Engineer: What kind of surface does this minibinder cover on its target, the DUF7716 domain-containing protein from Gammaproteobacteria?

The target sequence is MKKMQGFTNLFSTVNSHTDNDWVYTKMDKWEEEPGNAIFYLISEEEIDDLEEDDKTVENSAGELIPKSLEKENVETWLDVQTLQAIFEVIQKKVTAPDNDILIRAINHYREYDDFMEG

The starting binder is EPKIKLTEQNMRALNAVKQALQKFGRLKAKNPNDPVKVREALEALGARVAEVFRRHDLSPEYIERILALIEAELGAMGASFDDFLEFAARN

Predicted starting complex, target first:
């Protein structure tokens, strides 16, 4: 499990990640202060291993999360492959995109299950 | 296909289904010569998706869109959508 503080760290980590793992976040923090949100990269194998050790709980959305993150009530946000695709679409149309346009692209994708045009 | 803005419940349900499909795909790939284990994994997928539909307040139209996604993904893996539907209906 990898903890990423802030959007800049998320962006750099996702761009170098090769496996298609899921990113979890505190959704209220993402909505309120996306640039300063906290993200967790957690593999399905890590969730399965924790479940075998009785170290998972259900979050309020009914998803299994690590017990250590229960109080944060993290939930699935986006998988790495989708994030990489969102970033690629924007980077083809916008030179050196800042965090604000990338955050808007992510919010568009989550709202419509489709890419934002840059 | 008109683009429909997803509610918070739609987004959560879609994520849960995508994760469940990825888990089924992994279990099938790990057990290519064990049809009993693959069928058990498909039963678990059916039960999980039924739970997702009960937990989230989804429109019938959106449920059909998620079912179309599941049909396409199971078809690509060579798994039975009809068996999935039967297992989901039991839950």
């Amino acid at each position: 499990m990898k903890k990423m503080q802030g959007f800049t760290n998320l962006f750099s980590t996702v761009n170098s990640h090769t496996d298609n793992d899921w990113v979890y976040t505190k959704m209220d923090k993402w909505e309120e202060e996306p640039g300063n949100a906290i993200f967790y990269l957690i593999s399905e194998e890590e969730i399965d291993d924790l479940e075998e050790d009785d170290k998972t709980v259900e979050n309020s959305a009914g998803e299994l999360i690590p017990k250590s993150l229960e109080k944060e009530n993290v939930e699935t946000w986006l998988d790495v492959q989708t994030l990489q695709a969102i970033f690629e679409v924007i980077q083809k149309k916008v030179t050196a995109p800042d965090n604000d346009i990338l955050i808007r692209a992510i919010n568009h994708y989550r709202e419509y299950d489709d890419f934002m045009e840059g | 296909e008109p683009k429909i803005k997803l509610t918070e419940q739609n987004m959560r349900a879609l994520n849960a289904v995508k994760q469940a499909l990825q888990k089924f795909g992994r279990l099938k790939a790990k057990n290519p010569n064990d049809p009993v284990k693959v069928r058990e994994a498909l039963e678990a997928l059916g039960a999980r998706v039924a739970e997702v539909f009960r937990r989230h307040d989804l429109s019938p139209e959106y449920i059909e869109r998620i079912l179309a996604l599941i049909e396409a993904e199971l078809g690509a893996m060579g798994a039975s959508f009809d068996d999935f539907l039967e297992f989901a209906a039991r839950n």

Analyst: It is a largely acidic surface of strands, helices and loops. The target's strands present W22, Y24, E75 and T76, with E44 and D48 in one neighboring patch and Y109 through D113 in another. The binder lays its first helix across them. All structures and binding outcomes here come from computation, not measurement.

Engineer: The first round changes the binder by K23V+R55N. What happens?

Analyst: It ranks worse than the start. On helix 1, K23 forms a salt bridge with target D48, whereas valine only grazes target E44. On helix 2, asparagine gives up the R55 bridge to target E58. Removing positive charge opposite these acids is the likely cost.

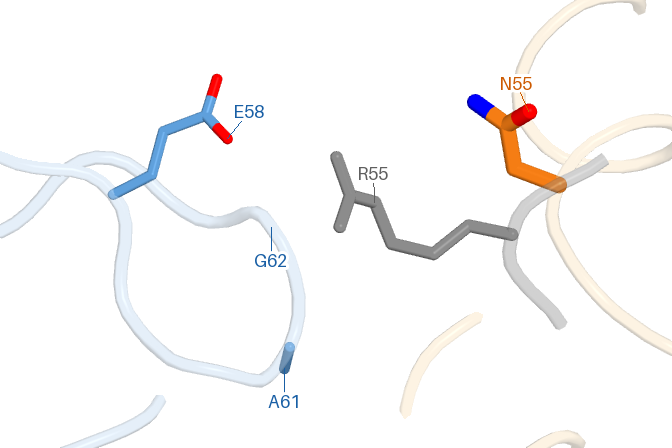
R55N near target E58 and G62, with the old side chain gray, the new one orange and target residues blue. Dashes in these pictures mark polar contacts in a single prediction; the text follows the consensus of the predictions, so the two can differ.

Engineer: What about K5M+L6T+M11H?

Analyst: That ranks about the same. Binder positions 5 and 6 let go of target E111, while H11 keeps methionine's packing against target R110 and adds hydrogen bonds to it and the target's W77 backbone. Either the effects offset each other or these contacts matter little.

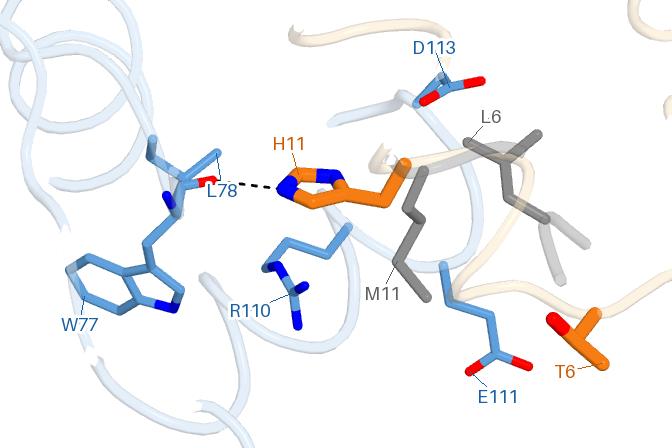
M11H and L6T with target W77, R110 and E111.

Engineer: How does Q22K+K23N+R55L fare?

Analyst: It is a far poorer predicted binder. The original side chains hydrogen-bond to target W22 and pair with target D48 and E58. The variant has no reliable placement on the target, so its new contacts are unknown.

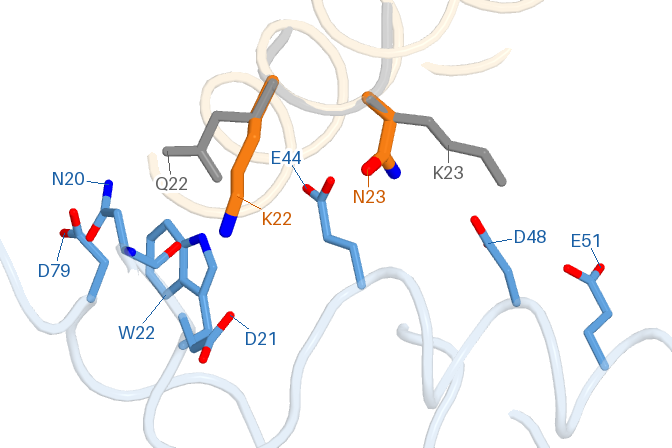
Q22K and K23N overlaid on the earlier pose, near target W22, E44 and D48.

Engineer: And Q19P+Q22M?

Analyst: A large predicted loss, again without a dependable bound arrangement. Binder Q19 normally rests on target W22 and hydrogen-bonds to target Y24. Proline lacks a backbone amide hydrogen and may distort the helix, while methionine is a poor substitute for the hydrogen bonding of binder Q22.

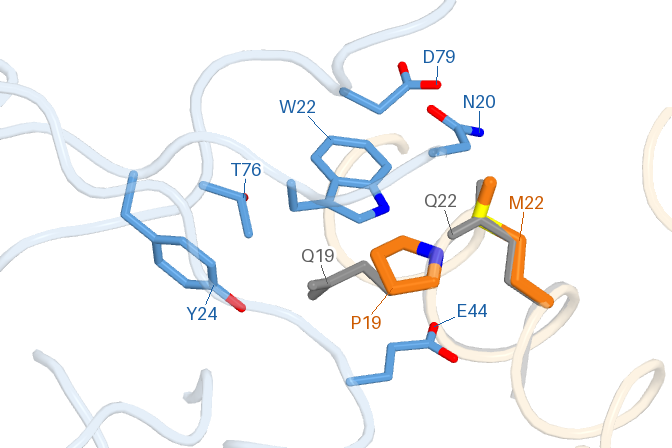
Q22M and Q19P overlaid on the earlier pose, near target W22 and Y24.

Engineer: What does K3R+R55N do?

Analyst: The ranking is essentially unchanged. In the binder's opening loop, arginine keeps the salt bridge to target D114 and also reaches target H108 and Y112. N55 again loses target E58. That bridge seems dispensable, which points to K23V as the first round's problem, unless R3 is compensating here.

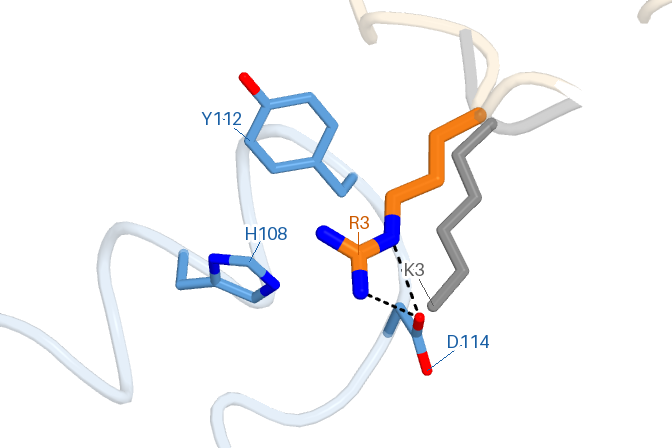
K3R with target H108, Y112 and D114.

Engineer: What comes of L6F+R12E?

Analyst: It ranks far worse. Binder position 6 loses its packing and backbone hydrogen bond with target E111. On helix 1, R12 lies against target A61 and pairs with target E75. Glutamate puts a negative charge beside that acid, probably turning attraction into repulsion.

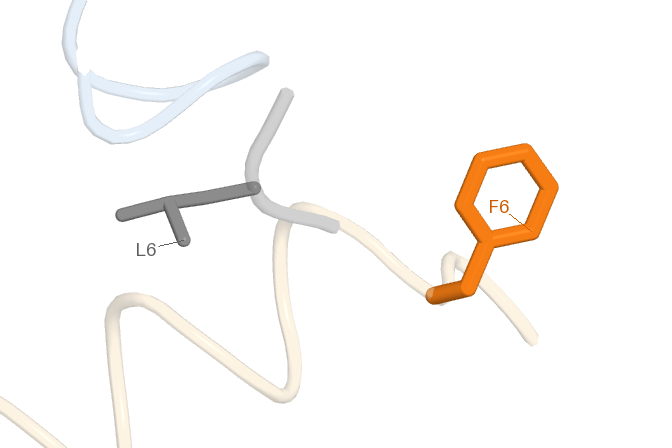
L6F with the old binder overlaid on the new pose and no target residue close enough to draw.

Engineer: And R12A+K23N?

Analyst: This too is a much poorer predicted binder. The salt bridges to target E75 and D48 disappear, and the shorter replacements hardly reach the surface. No negative charge is introduced, so losing these long basic side chains appears costly in itself.

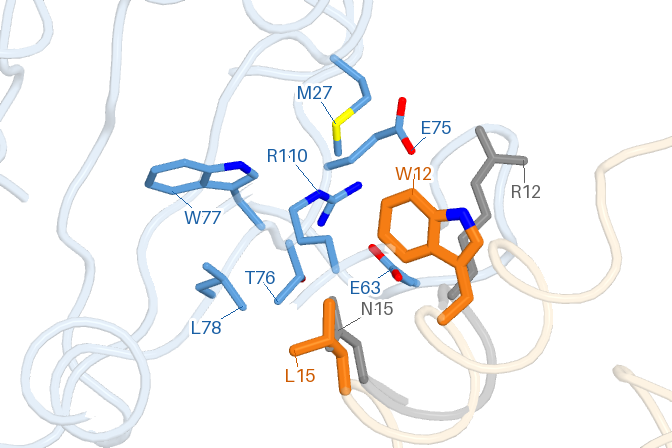
N15L and R12W, the changes in a separate variant, with target E75, T76 and W77.

Engineer: How does that separate variant, R12W+N15L, compare with the start?

Analyst: It is a large predicted loss, with no trustworthy pose. Besides removing R12, it replaces binder N15, which sits against target W22 and T76 and hydrogen-bonds to the target's strand backbone at T76 and W77. Leucine is similar in size, but its side chain cannot make those bonds. As with R12A+K23N, the start remains the best design so far.

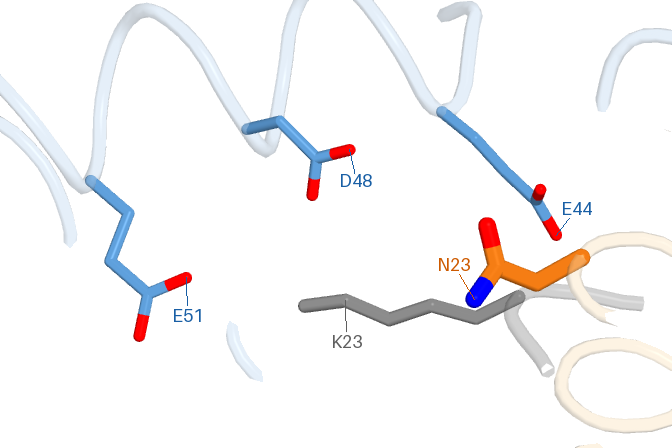
K23N from R12A+K23N, with target E44 and D48.

Engineer: What happens with L14K+Q19K?

Analyst: It ranks better and becomes the best design so far. Both sites are on helix 1. Leucine merely rests against target D113, whereas K14 forms a salt bridge with it and a hydrogen bond to target Y109. K19 keeps glutamine's contacts with target W22 and Y24, adds target T76, and pairs with target E44. The lysines seem to suit these acidic surroundings, although binder N15 loses its hydrogen bonds to target T76 and binder R26 its bridge to target E44.

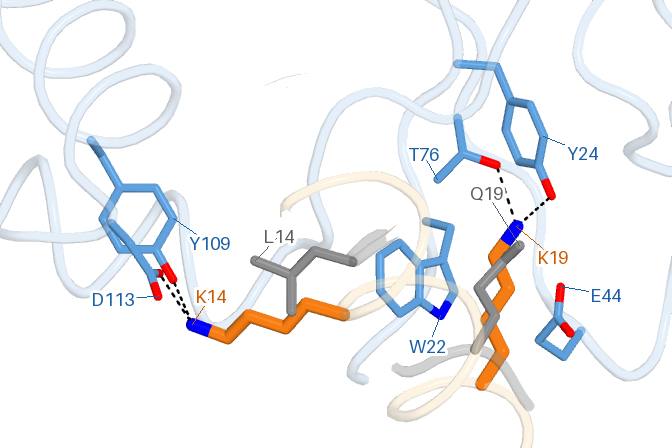
Q19K and L14K with target W22, E44, Y109 and D113.

Engineer: On that design, what about M11I+R12E+K19Q?

Analyst: A predicted loss. Isoleucine touches target R110 but loses methionine's contact with target Y109. E12 again faces the like charge of target E75, and Q19 gives up the bridge to target E44. Poorer charge matching is a plausible cause.

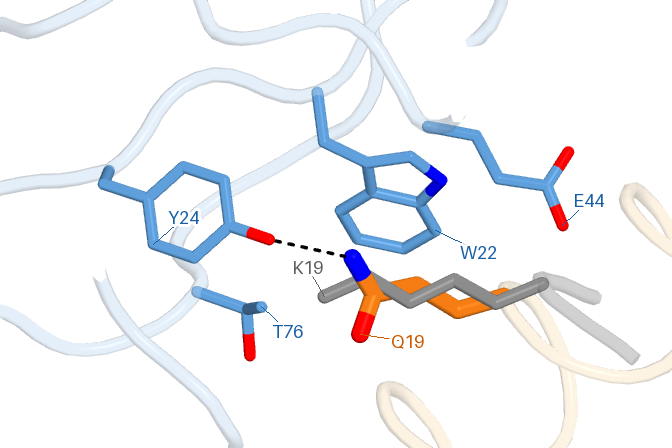
K19Q with target W22, Y24, E44 and T76.

Engineer: And M11Q+A13V+V52I?

Analyst: It ranks about level and is not kept. Q11 trades packing on target Y109 for hydrogen bonds to target R110, so this position seems to accept a polar side chain. Binder positions 13 and 52 have no lasting target contact before or after.

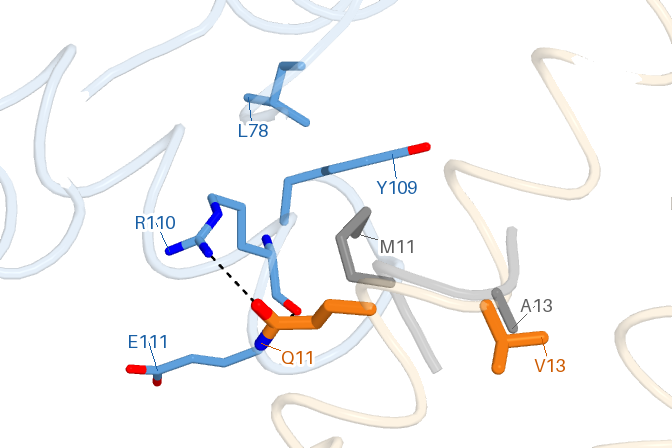
M11Q and A13V with target Y109 and R110.

Engineer: How does L6Q+D82E do?

Analyst: It is a better predicted binder, and both changes carry forward. In this design, neither position 6 on helix 1 nor position 82 on helix 4 steadily touches the target, with either side chain. Binder K14 gains packing against target D113, but the contacts do not really explain the gain.

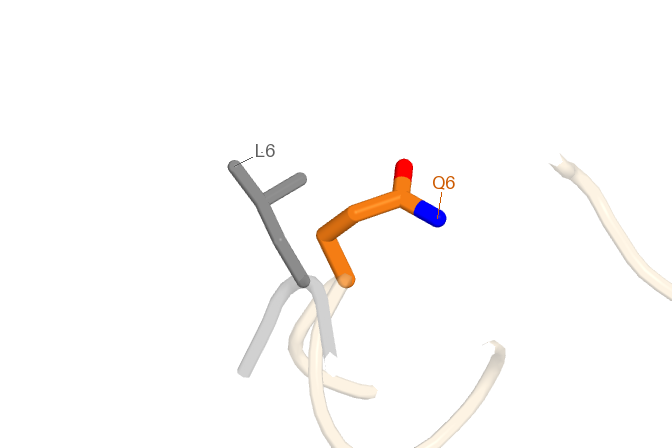
L6Q, with no target residue close enough to draw.

Engineer: What about R12F+K14E+K19H?

Analyst: It ranks far worse and cannot be placed with confidence. The changes remove the basic partners of target E75, D113 and E44, and put an acid at the position facing D113. That probably undoes much of the charge complementarity.

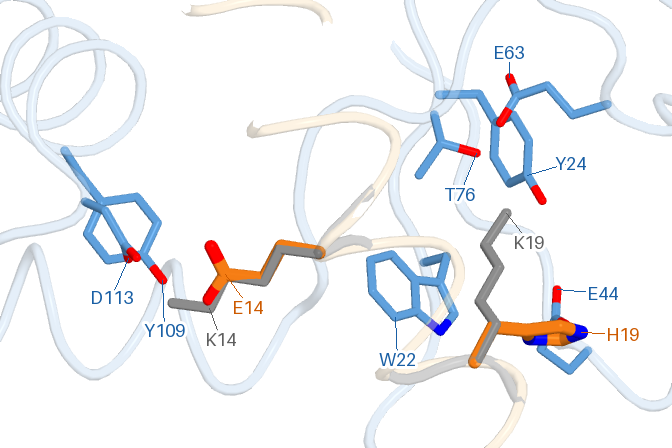
K19H and K14E overlaid on the earlier pose, near target W22, E44 and D113.

Engineer: And E1T+Q22F+R65Y?

Analyst: The result is a predicted loss. Binder Q22 hydrogen-bonds to target W22 and the target's N20 backbone, while phenylalanine just leans on target E44. On helix 3, Y65 still hydrogen-bonds to target D113 but lacks arginine's salt bridge. Either loss could matter. Binder position 1 stays off the interface.

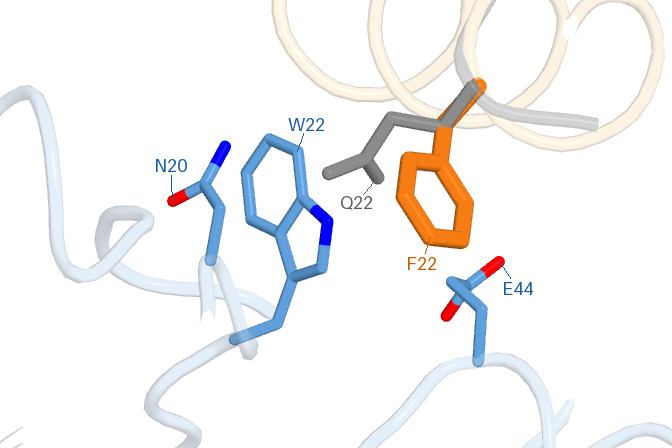
Q22F with target N20, W22 and E44.

Engineer: Where does E8I+K14I+Y62F land?

Analyst: It is a far poorer predicted binder. I8 removes a like charge near target E75, but I14 loses the bonds to target Y109 and D113. On helix 3, F62 lacks the hydroxyl that tyrosine offers to the same aspartate. Depriving target D113 of polar partners likely outweighs any relief from repulsion.

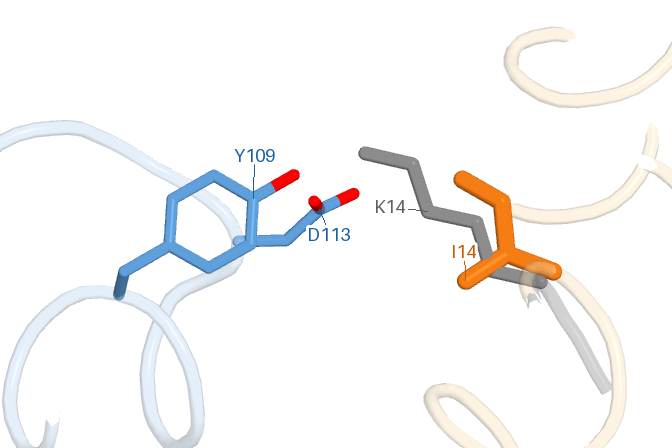
K14I with target Y109 and D113.

Engineer: What follows from M11R+Q22N+A72R?

Analyst: It ranks worse. R11 hydrogen-bonds to the backbone of target R110 but brings like charges together. The shorter N22 shifts from target N20 and W22 to target E44, and binder K19 loses its bridge there. R72, on helix 3, makes no stable contact. Extra positive charge apparently needs a suitable partner.

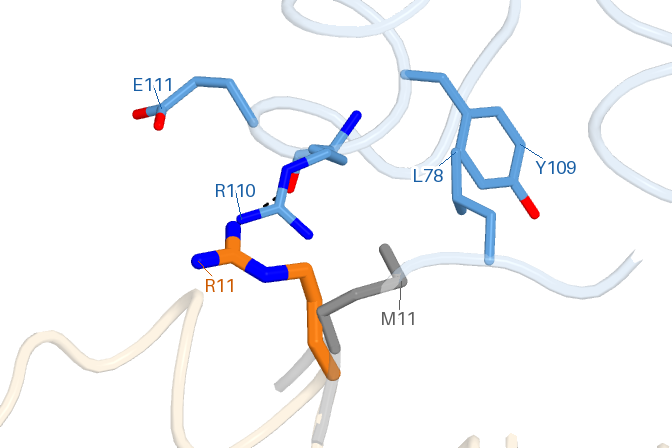
M11R with target Y109, R110 and E111.

Engineer: And K14R+R55H?

Analyst: That is a poorer predicted binder. R14 makes the same kinds of contact with target Y109 and D113 as lysine, while H55 loses a hydrogen bond to the target's G62 backbone. Since R55N seems tolerable alongside K3R, the contacts give no clear explanation.

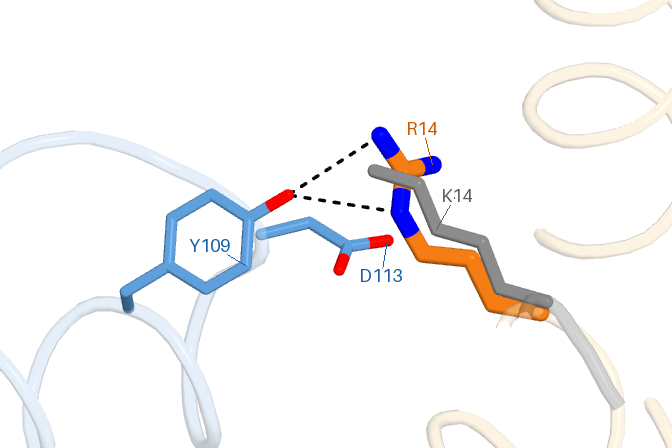
K14R with target Y109 and D113.

Engineer: What does E1G+T7S+K19M give?

Analyst: A predicted gain, making it the best design so far. M19 gives up lysine's hydrogen bonds and salt bridge but still lies against target W22 and E44. S7 keeps threonine's contacts with target E111, and G1 remains free of the target. Elsewhere, binder N15 regains a hydrogen bond to target T76, and binder K5 pairs with target E111. Packing may matter more than charge at position 19, though no change is isolated.

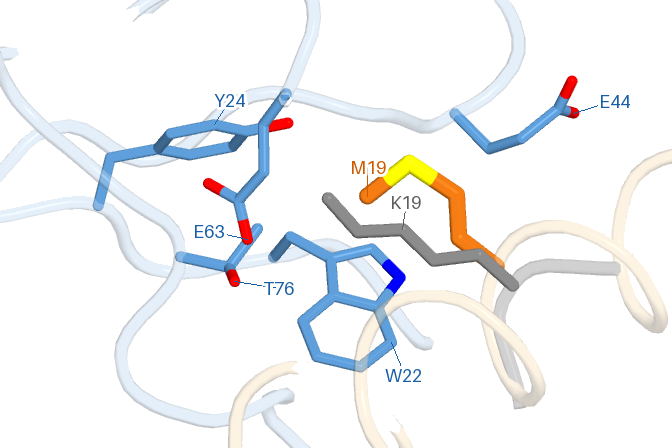
K19M with target W22, Y24, E44 and T76.

Engineer: How about R12F+N15Y?

Analyst: It ranks worse. F12 rests on target E63 instead of pairing with target E75. Y15 spreads over target W22 and T76 through L78, keeping the backbone bond to W77 but losing the hydrogen bond to T76. The added packing apparently does not repay the lost polar contacts.

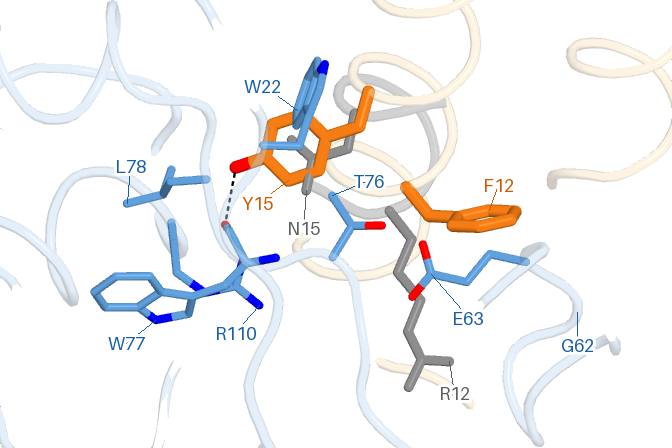
N15Y and R12F with target W22, E63, T76 and W77.

Engineer: Which design is best overall?

Analyst: The one carrying E1G+L6Q+T7S+L14K+Q19M+D82E relative to the start. It is a far better predicted binder, with a confidently modelled interface.

Its sequence is GPKIKQSEQNMRAKNAVKMALQKFGRLKAKNPNDPVKVREALEALGARVAEVFRRHDLSPEYIERILALIEAELGAMGASFEDFLEFAARN

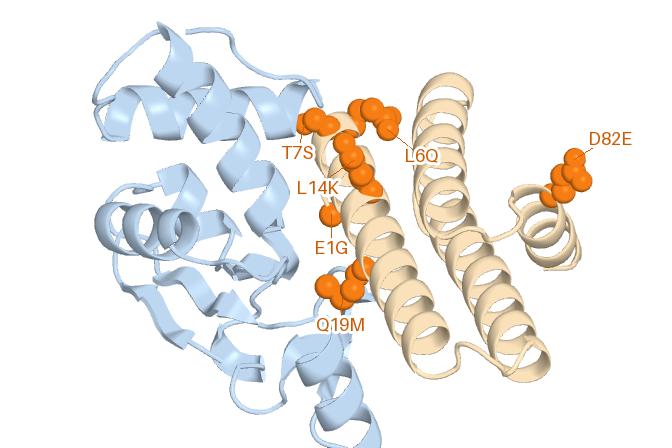
The final complex, with the target pale blue, the binder pale orange and side chains that differ from the start as orange spheres.

Engineer: So what does this target want from a binder?

Analyst: The predictions favor a helix whose long basic side chains meet particular acids: binder R12 with target E75, K14 with target D113, K18 with target D79, and K23 and R26 with the target's E44 and D48 patch. From helix 3, Y62 and R65 give target D113 further polar partners.

Around target W22, they favor amides at binder positions 15 and 22, asparagine and glutamine respectively, with a flexible packing side chain such as methionine at 19. Binder position 11 appears more tolerant, taking methionine, glutamine or histidine against target R110.

Because the changes come in groups, these individual preferences are inferences. The predictions disfavor acids at binder positions 12 and 14, hydrophobic replacements for the polar partners of target E75, D48 and D113, a positive charge facing target R110, and proline within the binding helix.